# Antibody variants against the Rho GTPase-activating protein gacX

The target was the Rho GTPase-activating protein gacX from Dictyostelium discoideum.

Target sequence (residues written without a prefix): STVEEVNIPLFLHNGFKYIIQHGLGIEGIFRIAGTKDKVKQLQMQLDKGENIDYDASKVDPVDLADLMKIYFRELPDCLLQSDQYDHFISLLTLDRLGQIQKLRELVSSLRPENREMLKQLIWFLGRIAVNSTTNKMSEENLGLVWGPNLLWKGGKAVSTTDMMELMAGAGKIKLIVTLLIEEQEHVF

Starting Fv (heavy chain H: and light chain L:, each numbered sequentially): VH: QVQLVQSGAEVKKPGASVKVSCKASGYTFTSYYMHWVRQAPGQGLEWMGWIEPSDSYNHYNEKFKGKATMTSDTSASTAYMELSSLRSDDTAVYYCARGYDIGDAWFDYWGQGTTVTVSS VL: DIVMTQSPSTLSASVGDRVTITCKADENISSYLAWYQQKPGKAPKLLISDASKLQSGVPSRFSGSGSGTEFTLTISSLQPDDFATYFCQQYNNIPWTFGQGTKLEIK

Predicted structure:
């Protein structure tokens, strides 16, 4: 269509635009907490299928940031697809060029709706990171915050209490999301 | 046994600086938030800000920006708070307090407090 | 900043009494409220989170209730160890704020 056609939820599309307009200078955006009862009210509106007019409602960008993270965390399966967890983690054993190439391959193999949502999210996070001198949210900080919301292991089928592996996995997910933001021009 | 042990009492003159330490033990220092809370004589509690030891990210209550500087040393499992340009109304007990999650910001363990007295 | 107001400021009671302390927020904070106990010269001790969730090791005579803007801390049968100052704290919105305190004194 002649209008930007979005394969992502309208609230995300409009939300990215709203935060770009009002939230790029907010220190710790995505890392500081929003107002918990207001975030809950926004979530209830979305659950009812209501379209939220962020400008008319004067929505706090920090509250919207929390809402976005909740949305991704509550997806039936993570955006990067839990069955791809080991493939994503293993790319970190490669050198930088190999990491970029493997990441491009993994992203291209995602379901089309997940790939499009990821592309728009990562573009948006890149806009936040460009302003990191003001908002203190570098690519690495965004990777830390967004990692747990985008990729997790689907089952708990591990032989256990592999606590060291779980902690190492969280650090690796941060690096993968950081790489997505830093190298998006080569990945998408 | 989670413990937070703070440095001893300080008496300072107006205009000076003071650095309070908070040594953590009994848990993984980098997995939790460290908050600072002050209590002026005969007064209630006032939240000042936090530091995340894992990457030294910090955030201040607007009232204390420019007054307080929060840092940490992960190799020593120690958080620090420096107060600059001290005034008599900075006289208070300063507590470090541990938080697990910034979204649920209640403080399960506290240091014993450090009294800072500012007098001419 | 969300203003937390406690009442009464001072409460005199005897061992065995049932006491209730009230905390009011000047805006809705849902259930995002904690209670602390502080004895003279000591750090605060967490008693209750989420308005009513009793922390591990806290005696069952303590209970909390409320939501929205009004909250109560109740001690069902006062013990000698309970004479202290009590603070509520909201964590609905930054900056997190405390009530001014309620001093519970022996009669």
């Amino acid at each position: 269509s002649t209008v930007e056609e979005v394969n992502i939820p309208l609230f995300l599309h409009n939300g990215f635009k709203y935060i770009i307009q009002h939230g790029l200078g907010i220190e710790g955006i995505f890392r500081i907490a929003g107002t918990k009862d207001k975030v809950k009210q926004l979530q209830m509106q979305l659950d009812k299928g209501e379209n939220i007019d962020y400008d008319a409602s004067k929505v706090d960008p920090v509250d919207l940031a929390d809402l976005m993270k909740i949305y991704f965390r509550e997806l039936p399966d993570c955006l990067l697809q839990s069955d791809q967890y080991d493939h994503f983690i293993s790319l970190l054993t490669l050198d930088r060029l190999g990491q970029i190439q493997k990441l491009r391959e993994l992203v291209s193999s995602l379901r089309p709706e997940n790939r499009e949502m990821l592309k728009q999210l990562i573009w948006f996070l890149g806009r936040i990171a460009v302003n990191s001198t003001t908002n203190k949210m570098s690519e690495e900080n965004l990777g830390l915050v967004w990692g747990p919301n985008l990729l997790w292991k689907g089952g708990k089928a591990v032989s256990t209490t592999d606590m060291m592996e779980l902690m190492a996995g969280a650090g690796k997910i941060k690096l993968i999301v950081t790489l997505l933001i830093e190298e998006q021009e080569h990945v998408f | 046994q989670v413990q937070l042990v703070q440095s001893g009492a300080e008496v300072k003159k107006p205009g000076a600086s003071v650095k309070v330490s908070c040594k953590a033990s009994g848990y993984t220092f980098t997995s939790y938030y460290m908050h600072w809370v002050r209590q002026a004589p005969g007064q209630g509690l006032e939240w000042m800000g936090w530091i995340e030891p894992s990457d030294s990210y910090n955030h201040y209550n607007e009232k204390f920006k420019g007054k307080a500087t929060m840092t940490s040393d992960t190799s020593a499992s120690t958080a620090y708070m420096e107060l600059s340009s001290l005034r008599s109304d900075d006289t208070a007990v300063y507590y470090c307090a541990r938080g697990y999650d910034i979204g649920d910001a209640w403080f399960d363990y506290w240091g014993q407090g450090t009294t800072v007295t500012v007098s001419s | 900043d969300i203003v937390m107001t406690q009442s009464p400021s001072t409460l005199s009671a005897s061992v065995g009494d049932r006491v209730t302390i009230t905390c009011k927020a000047d805006e809705n904070i849902s259930s995002y409220l904690a209670w602390y106990q502080q004895k003279p010269g000591k750090a605060p001790k967490l008693l209750i989170s989420d308005a009513s969730k009793l922390q591990s090791g806290v005696p069952s005579r303590f209970s909390g209730s409320g939501s929205g803007t009004e909250f109560t801390l109740t001690i069902s049968s006062l013990q000698p160890d309970d004479f202290a100052t009590y603070f509520c704290q909201q964590y609905n919105n930054i900056p997190w704020t405390f009530g001014q305190g309620t001093k519970l004194e022996i009669k």

All structures and effects on binding described here were computed, and none was measured.

## CDR-H2 and the target loop around R31

The first variant, H:E52D in CDR-H2, ranked higher than the starting design. Both glutamate and aspartate formed a salt bridge with target R31, so the mutation kept the charge pair while shortening the side chain by one methylene. Nearby, H:Y57 gained packing against K136, M137 and N141, whereas H:W50 lost its packing on I32 and H:G103 its backbone hydrogen bond to K36. The shorter acid may have let the loop settle closer to the target. This variant became the incumbent, the design on which further mutations were made and judged.

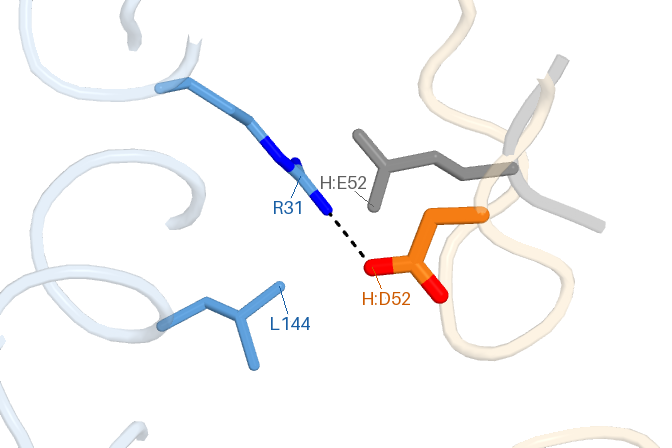
Close-up of H:E52D with target R31 and L144, showing the old side chain in gray, the new one in orange and target residues in blue. Throughout, dashed lines are the polar contacts of just the one model drawn; only those that persist from model to model count as bonds in the text.

With H:D52N, predicted affinity was far lower. Asparagine has nearly the shape of aspartate but no charge to pair with R31, and the antibody could no longer be placed reliably on the target. Since both acids had supported the salt bridge, negative charge appeared to be what this position needed.

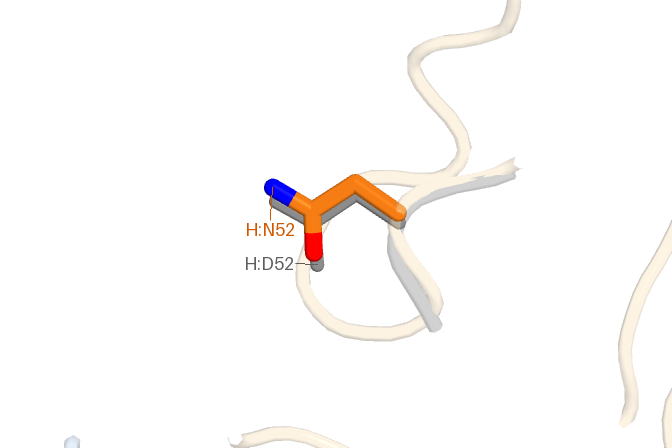
Close-up of H:D52N, with the previous binder superimposed on the new pose.

The double mutation H:Y57Q/H:N58E ranked far below the incumbent. H:Y57 had rested against R31, K136, M137 and N141, while H:N58 only grazed K136. The variant had no dependable binding mode. Removal of the broad aromatic surface was the likelier cause, although this comparison could not separate the two mutations.

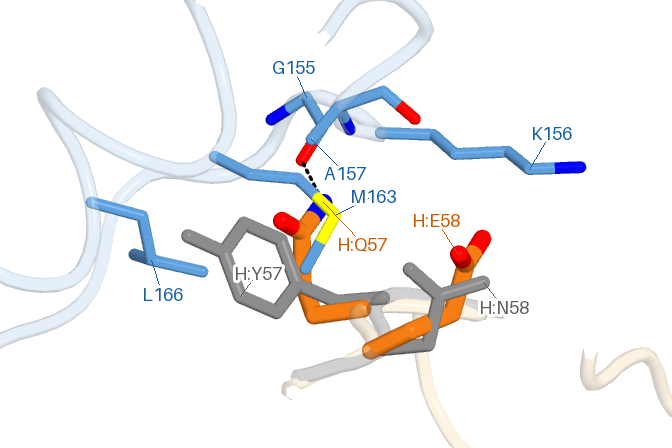
H:Y57Q/H:N58E with target G155, K156, A157, M163 and L166, the previous binder overlaid on the new pose.

## CDR-L3, CDR-H3 and the edge of CDR-H2

In CDR-L3, L:Y91W/L:N92K lowered predicted affinity sharply. L:Y91 had packed against K36. L:N92 had hydrogen-bonded to the backbone of K36 and D37 and to the D37 side chain, against which it also lay. No convincing complex emerged for the variant. A larger ring may have crowded K36, and lysine could hardly reproduce the short-range hydrogen bonds of an amide, but neither effect was isolated.

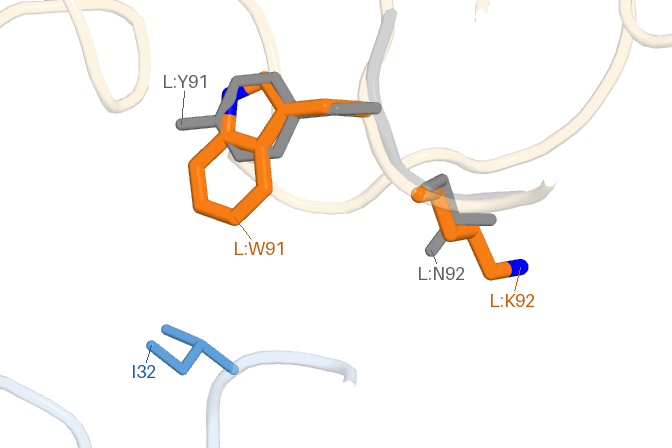
L:Y91W/L:N92K with target I32, the previous binder overlaid on the new pose.

H:N58Y/L:N92Y, which put a tyrosine into both CDR-H2 and CDR-L3, also ranked far lower. It replaced a residue at the margin of K136 along with the amide that had held K36 and D37, and the position of the antibody became uncertain. Both variants lacking L:N92 had now fared badly, which suggested a need for its compact donor and acceptor groups, though each carried a second mutation.

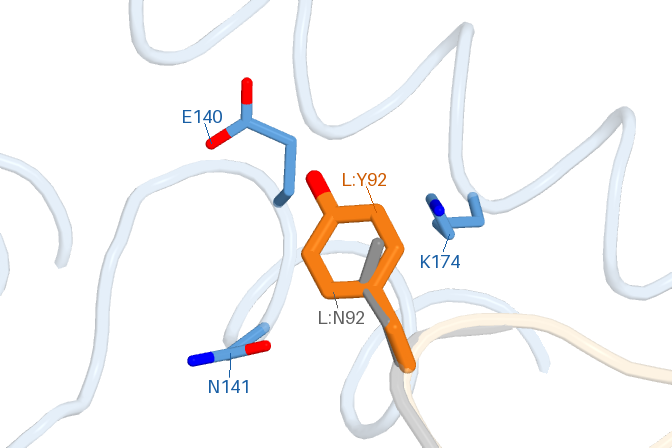
L:N92Y with target E140, N141 and K174, the previous binder overlaid on the new pose.

Predicted affinity was higher for H:N58D/H:G103Y, which spanned CDR-H2 and CDR-H3. H:G103 had made no persistent contact in the incumbent. The tyrosine packed against A33 and D66, hydrogen-bonded to D66 and K69, and reached K36 through a backbone hydrogen bond, while its neighbor H:I102 gained packing on I32 and A33. Position H:58 remained peripheral, now brushing E27 instead of K136. The contacts pointed to the tyrosine, whose ring and hydroxyl suit a partly nonpolar, partly charged patch, but the gain could be assigned only to the pair. Both mutations were carried forward.

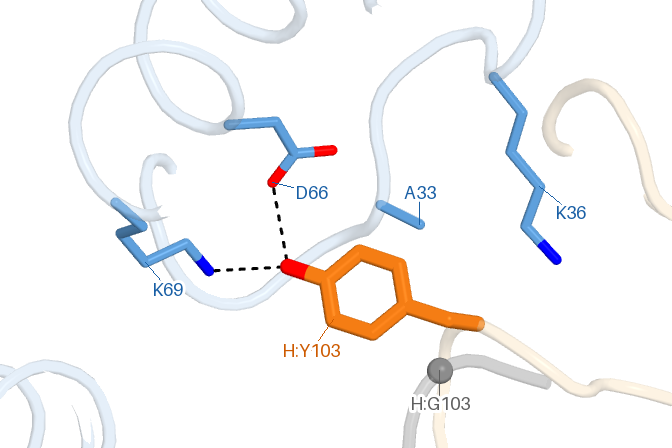
Close-up of H:G103Y with target A33, K36, D66 and K69.

L:N93S, in CDR-L3, ranked higher and became the incumbent. Like asparagine, serine hydrogen-bonded to T35 and packed against it. In CDR-L1, L:N28 regained a hydrogen bond to D37 that had been present in the starting design. A smaller polar group may have done the same local job while allowing the light chain a better fit.

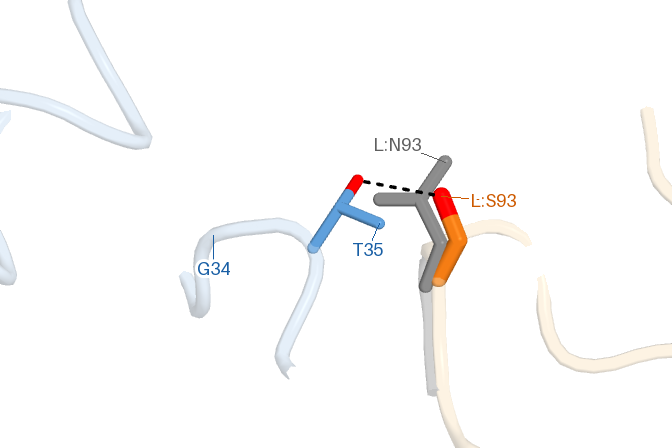
Close-up of L:N93S beside target G34 and T35.

## Side chains facing R31 and K36

Introducing H:W50R into CDR-H2 gave a far lower predicted affinity. The tryptophan had made only glancing contact with R31 and I32, yet the variant had no well-defined pose, so direct contacts did not explain the size of the loss. The indole may have supported the surrounding loops, or arginine may have repelled R31 and competed for the acids that held it.

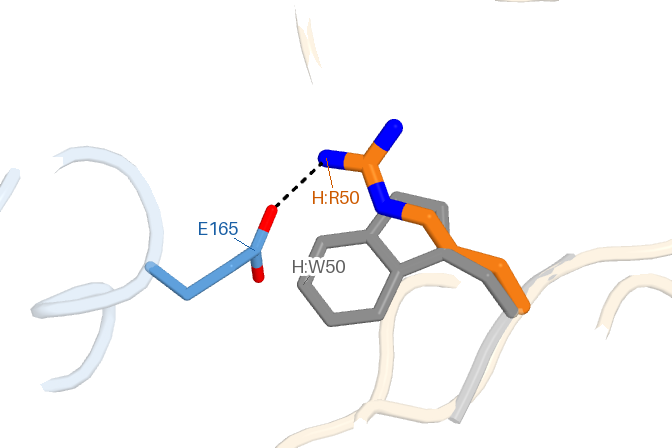
H:W50R with target E165, the previous binder overlaid on the new pose.

H:Y57Q, this time alone, ranked far below the incumbent. The tyrosine had spanned R31, K136, M137 and N141 and hydrogen-bonded to the K136 backbone. With glutamine, the complex could not be modelled with confidence. This mutation was thus sufficient for a large loss without H:N58E, probably because a flexible amide could not replace a flat ring lying across two segments of the target.

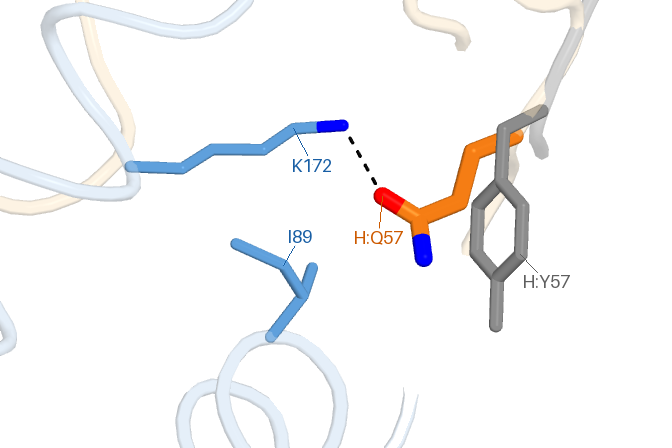
H:Y57Q with target I89 and K172, the previous binder overlaid on the new pose.

The CDR-L3 mutation L:Y91D left predicted affinity essentially unchanged. Aspartate retained the backbone hydrogen bond that the incumbent's tyrosine made to K36 and added a salt bridge to the same lysine. Elsewhere, H:Y100 gained packing on T161 and a hydrogen bond to its backbone, while H:Y103 lost the packing it had by then acquired on K36. That loss, or the cost of stripping water from a carboxylate, may have offset the gains. The ring was evidently dispensable, but the incumbent kept L:Y91.

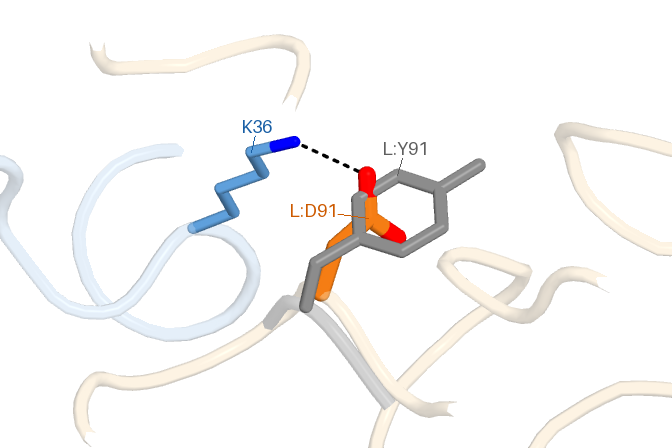
Close-up of L:Y91D with target K36.

Back in CDR-H2, H:D55S ranked far lower. H:D55 had formed the second salt bridge to R31, and the serine variant found no reliable placement. Together with H:D52N, this suggested that the arginine needed both carboxylates and that a neutral polar group was a poor substitute for either.

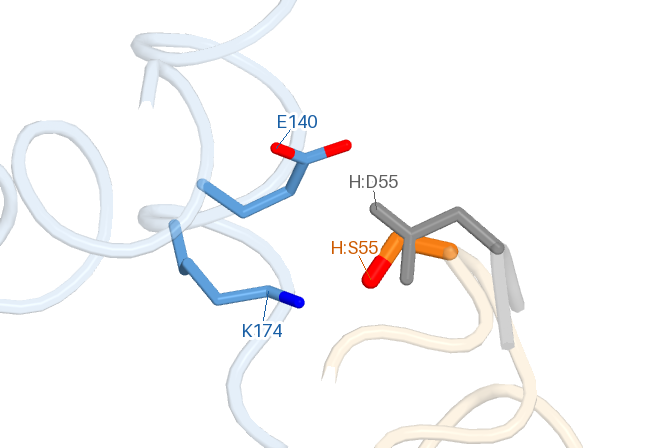
H:D55S with target E140 and K174, the previous binder overlaid on the new pose.

Predicted affinity was also much lower with L:Y32W in CDR-L1. The tyrosine had lain against K36, whereas the pose with tryptophan was too uncertain for contacts to be assigned. Aromatic character alone seemed insufficient, perhaps because the wider indole did not fit beside this closely surrounded lysine.

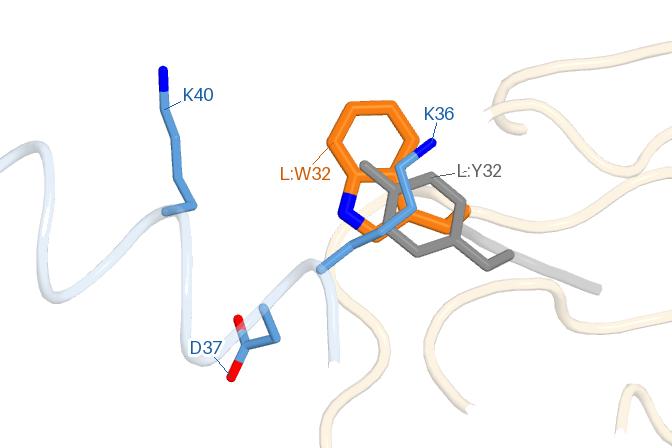
Close-up of L:Y32W with target K36, D37 and K40.

## The helix at K40 and the loop at I32

L:S30D, in CDR-L1, ranked slightly higher and was carried forward. Serine had scarcely reached D37. Aspartate packed against that residue and formed a salt bridge with K40, but in doing so brought its negative charge close to that of D37. Attraction to the lysine, partly cancelled by repulsion between the acids, would account for the small gain.

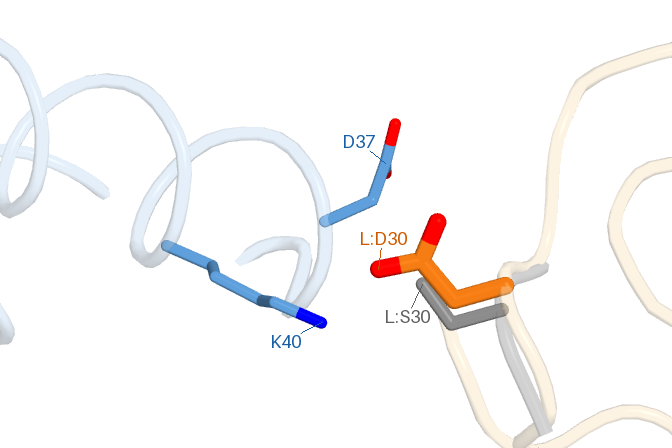
Close-up of L:S30D with target D37 and K40.

The CDR-H2 variant H:H59Q had a lower predicted affinity than the new incumbent. Glutamine still packed against I32, as histidine had, but contacts shifted around it. H:Y57 and H:D58 lost hydrogen bonds to K136, and H:Y103 no longer packed on K36. In exchange, H:Y57 bonded to the G28 backbone, H:S31 met M167 and H:D104 formed a salt bridge with K36. The loosened hold on K136 may have outweighed these additions.

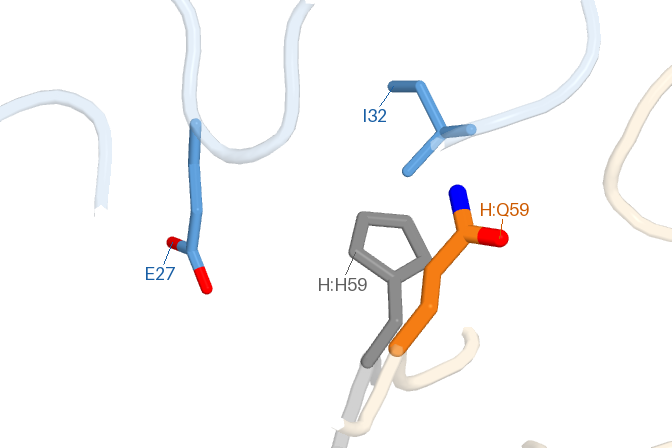
Close-up of H:H59Q with target E27 and I32.

L:W96I, in CDR-L3, ranked about level with the incumbent and was not retained. The tryptophan had only skimmed A33 and K36, and isoleucine made no consistent target contact. L:N28 gained packing on D37 and L:I94 on I32, while L:Y91 lost its backbone hydrogen bond to K36. A smaller hydrophobic residue appeared to be tolerated at this marginal position.

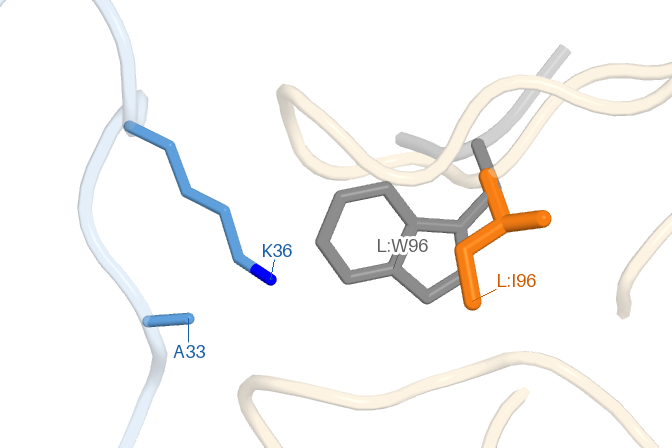
Close-up of L:W96I with target A33 and K36.

With H:H59V, predicted affinity stayed about the same, and the incumbent kept its histidine. Valine preserved the packing against I32, H:S31 and H:Y32 gained contact with M164, and H:Y100 hydrogen-bonded to the T161 backbone. Histidine, glutamine and valine all touched I32, so that contact alone did not explain their order. A ring or a compact nonpolar group may suit the isoleucine better than a flexible amide.

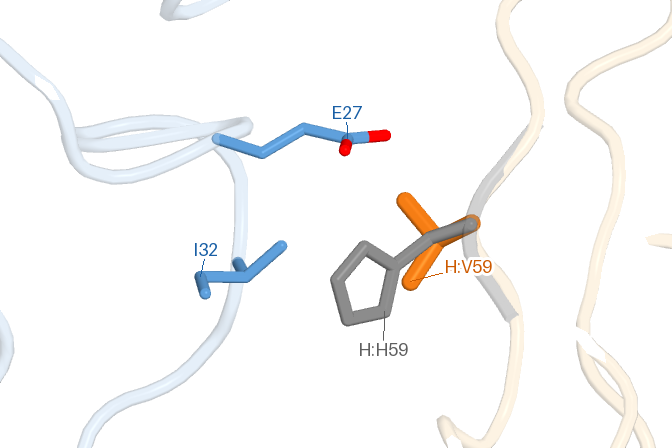
Close-up of H:H59V with target E27 and I32.

## The interface as a whole

The best design carried H:E52D/H:N58D/H:G103Y/L:S30D/L:N93S. It ranked far higher than the starting design, and its interface was predicted with confidence.

Final Fv: VH: QVQLVQSGAEVKKPGASVKVSCKASGYTFTSYYMHWVRQAPGQGLEWMGWIDPSDSYDHYNEKFKGKATMTSDTSASTAYMELSSLRSDDTAVYYCARGYDIYDAWFDYWGQGTTVTVSS VL: DIVMTQSPSTLSASVGDRVTITCKADENIDSYLAWYQQKPGKAPKLLISDASKLQSGVPSRFSGSGSGTEFTLTISSLQPDDFATYFCQQYNSIPWTFGQGTKLEIK

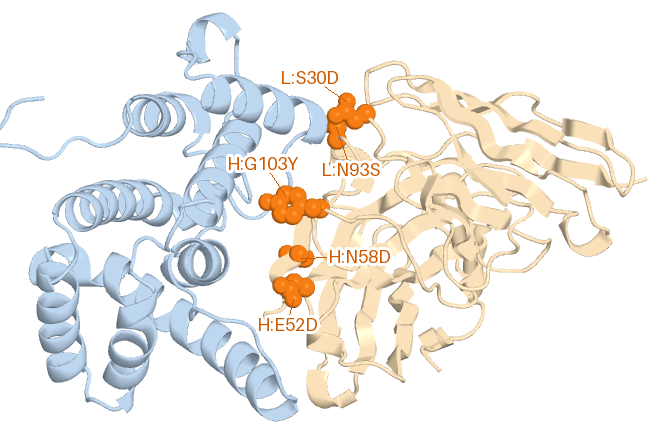
The whole final complex, with the target in pale blue, the binder in pale orange and the side chains that differ from the start as orange spheres.

On the heavy chain, the predictions favored two acids facing target R31, with aspartate preferred to glutamate at H:52 and a second aspartate at H:55. They also favored a tyrosine at H:57 stretching from R31 to K136, M137 and N141, and histidine or valine at H:59 against I32. H:Y103 and H:D58 were favored as a pair. In the final complex the tyrosine engaged A33, K36, D66 and K69, and the aspartate formed a salt bridge with K136. H:I102 against I32 and A33, and framework H:K65 paired with E27, also belonged to the interface but were never varied.

On the light chain, the predictions favored small polar residues along T35 to K40: serine at L:93, probably asparagine at L:92 and, by a slight margin, aspartate at L:30. Tyrosine was preferred at L:32, beside K36. The changes to avoid were neutralizing either acid at R31, placing glutamine at H:57 or H:59, putting arginine at H:50 and enlarging L:Y32 to tryptophan. Long or bulky residues at L:92 were suspect as well, though seen only in double mutations. Aspartate at L:91 and isoleucine at L:96 were tolerated, but the new contacts in those variants brought no higher predicted affinity.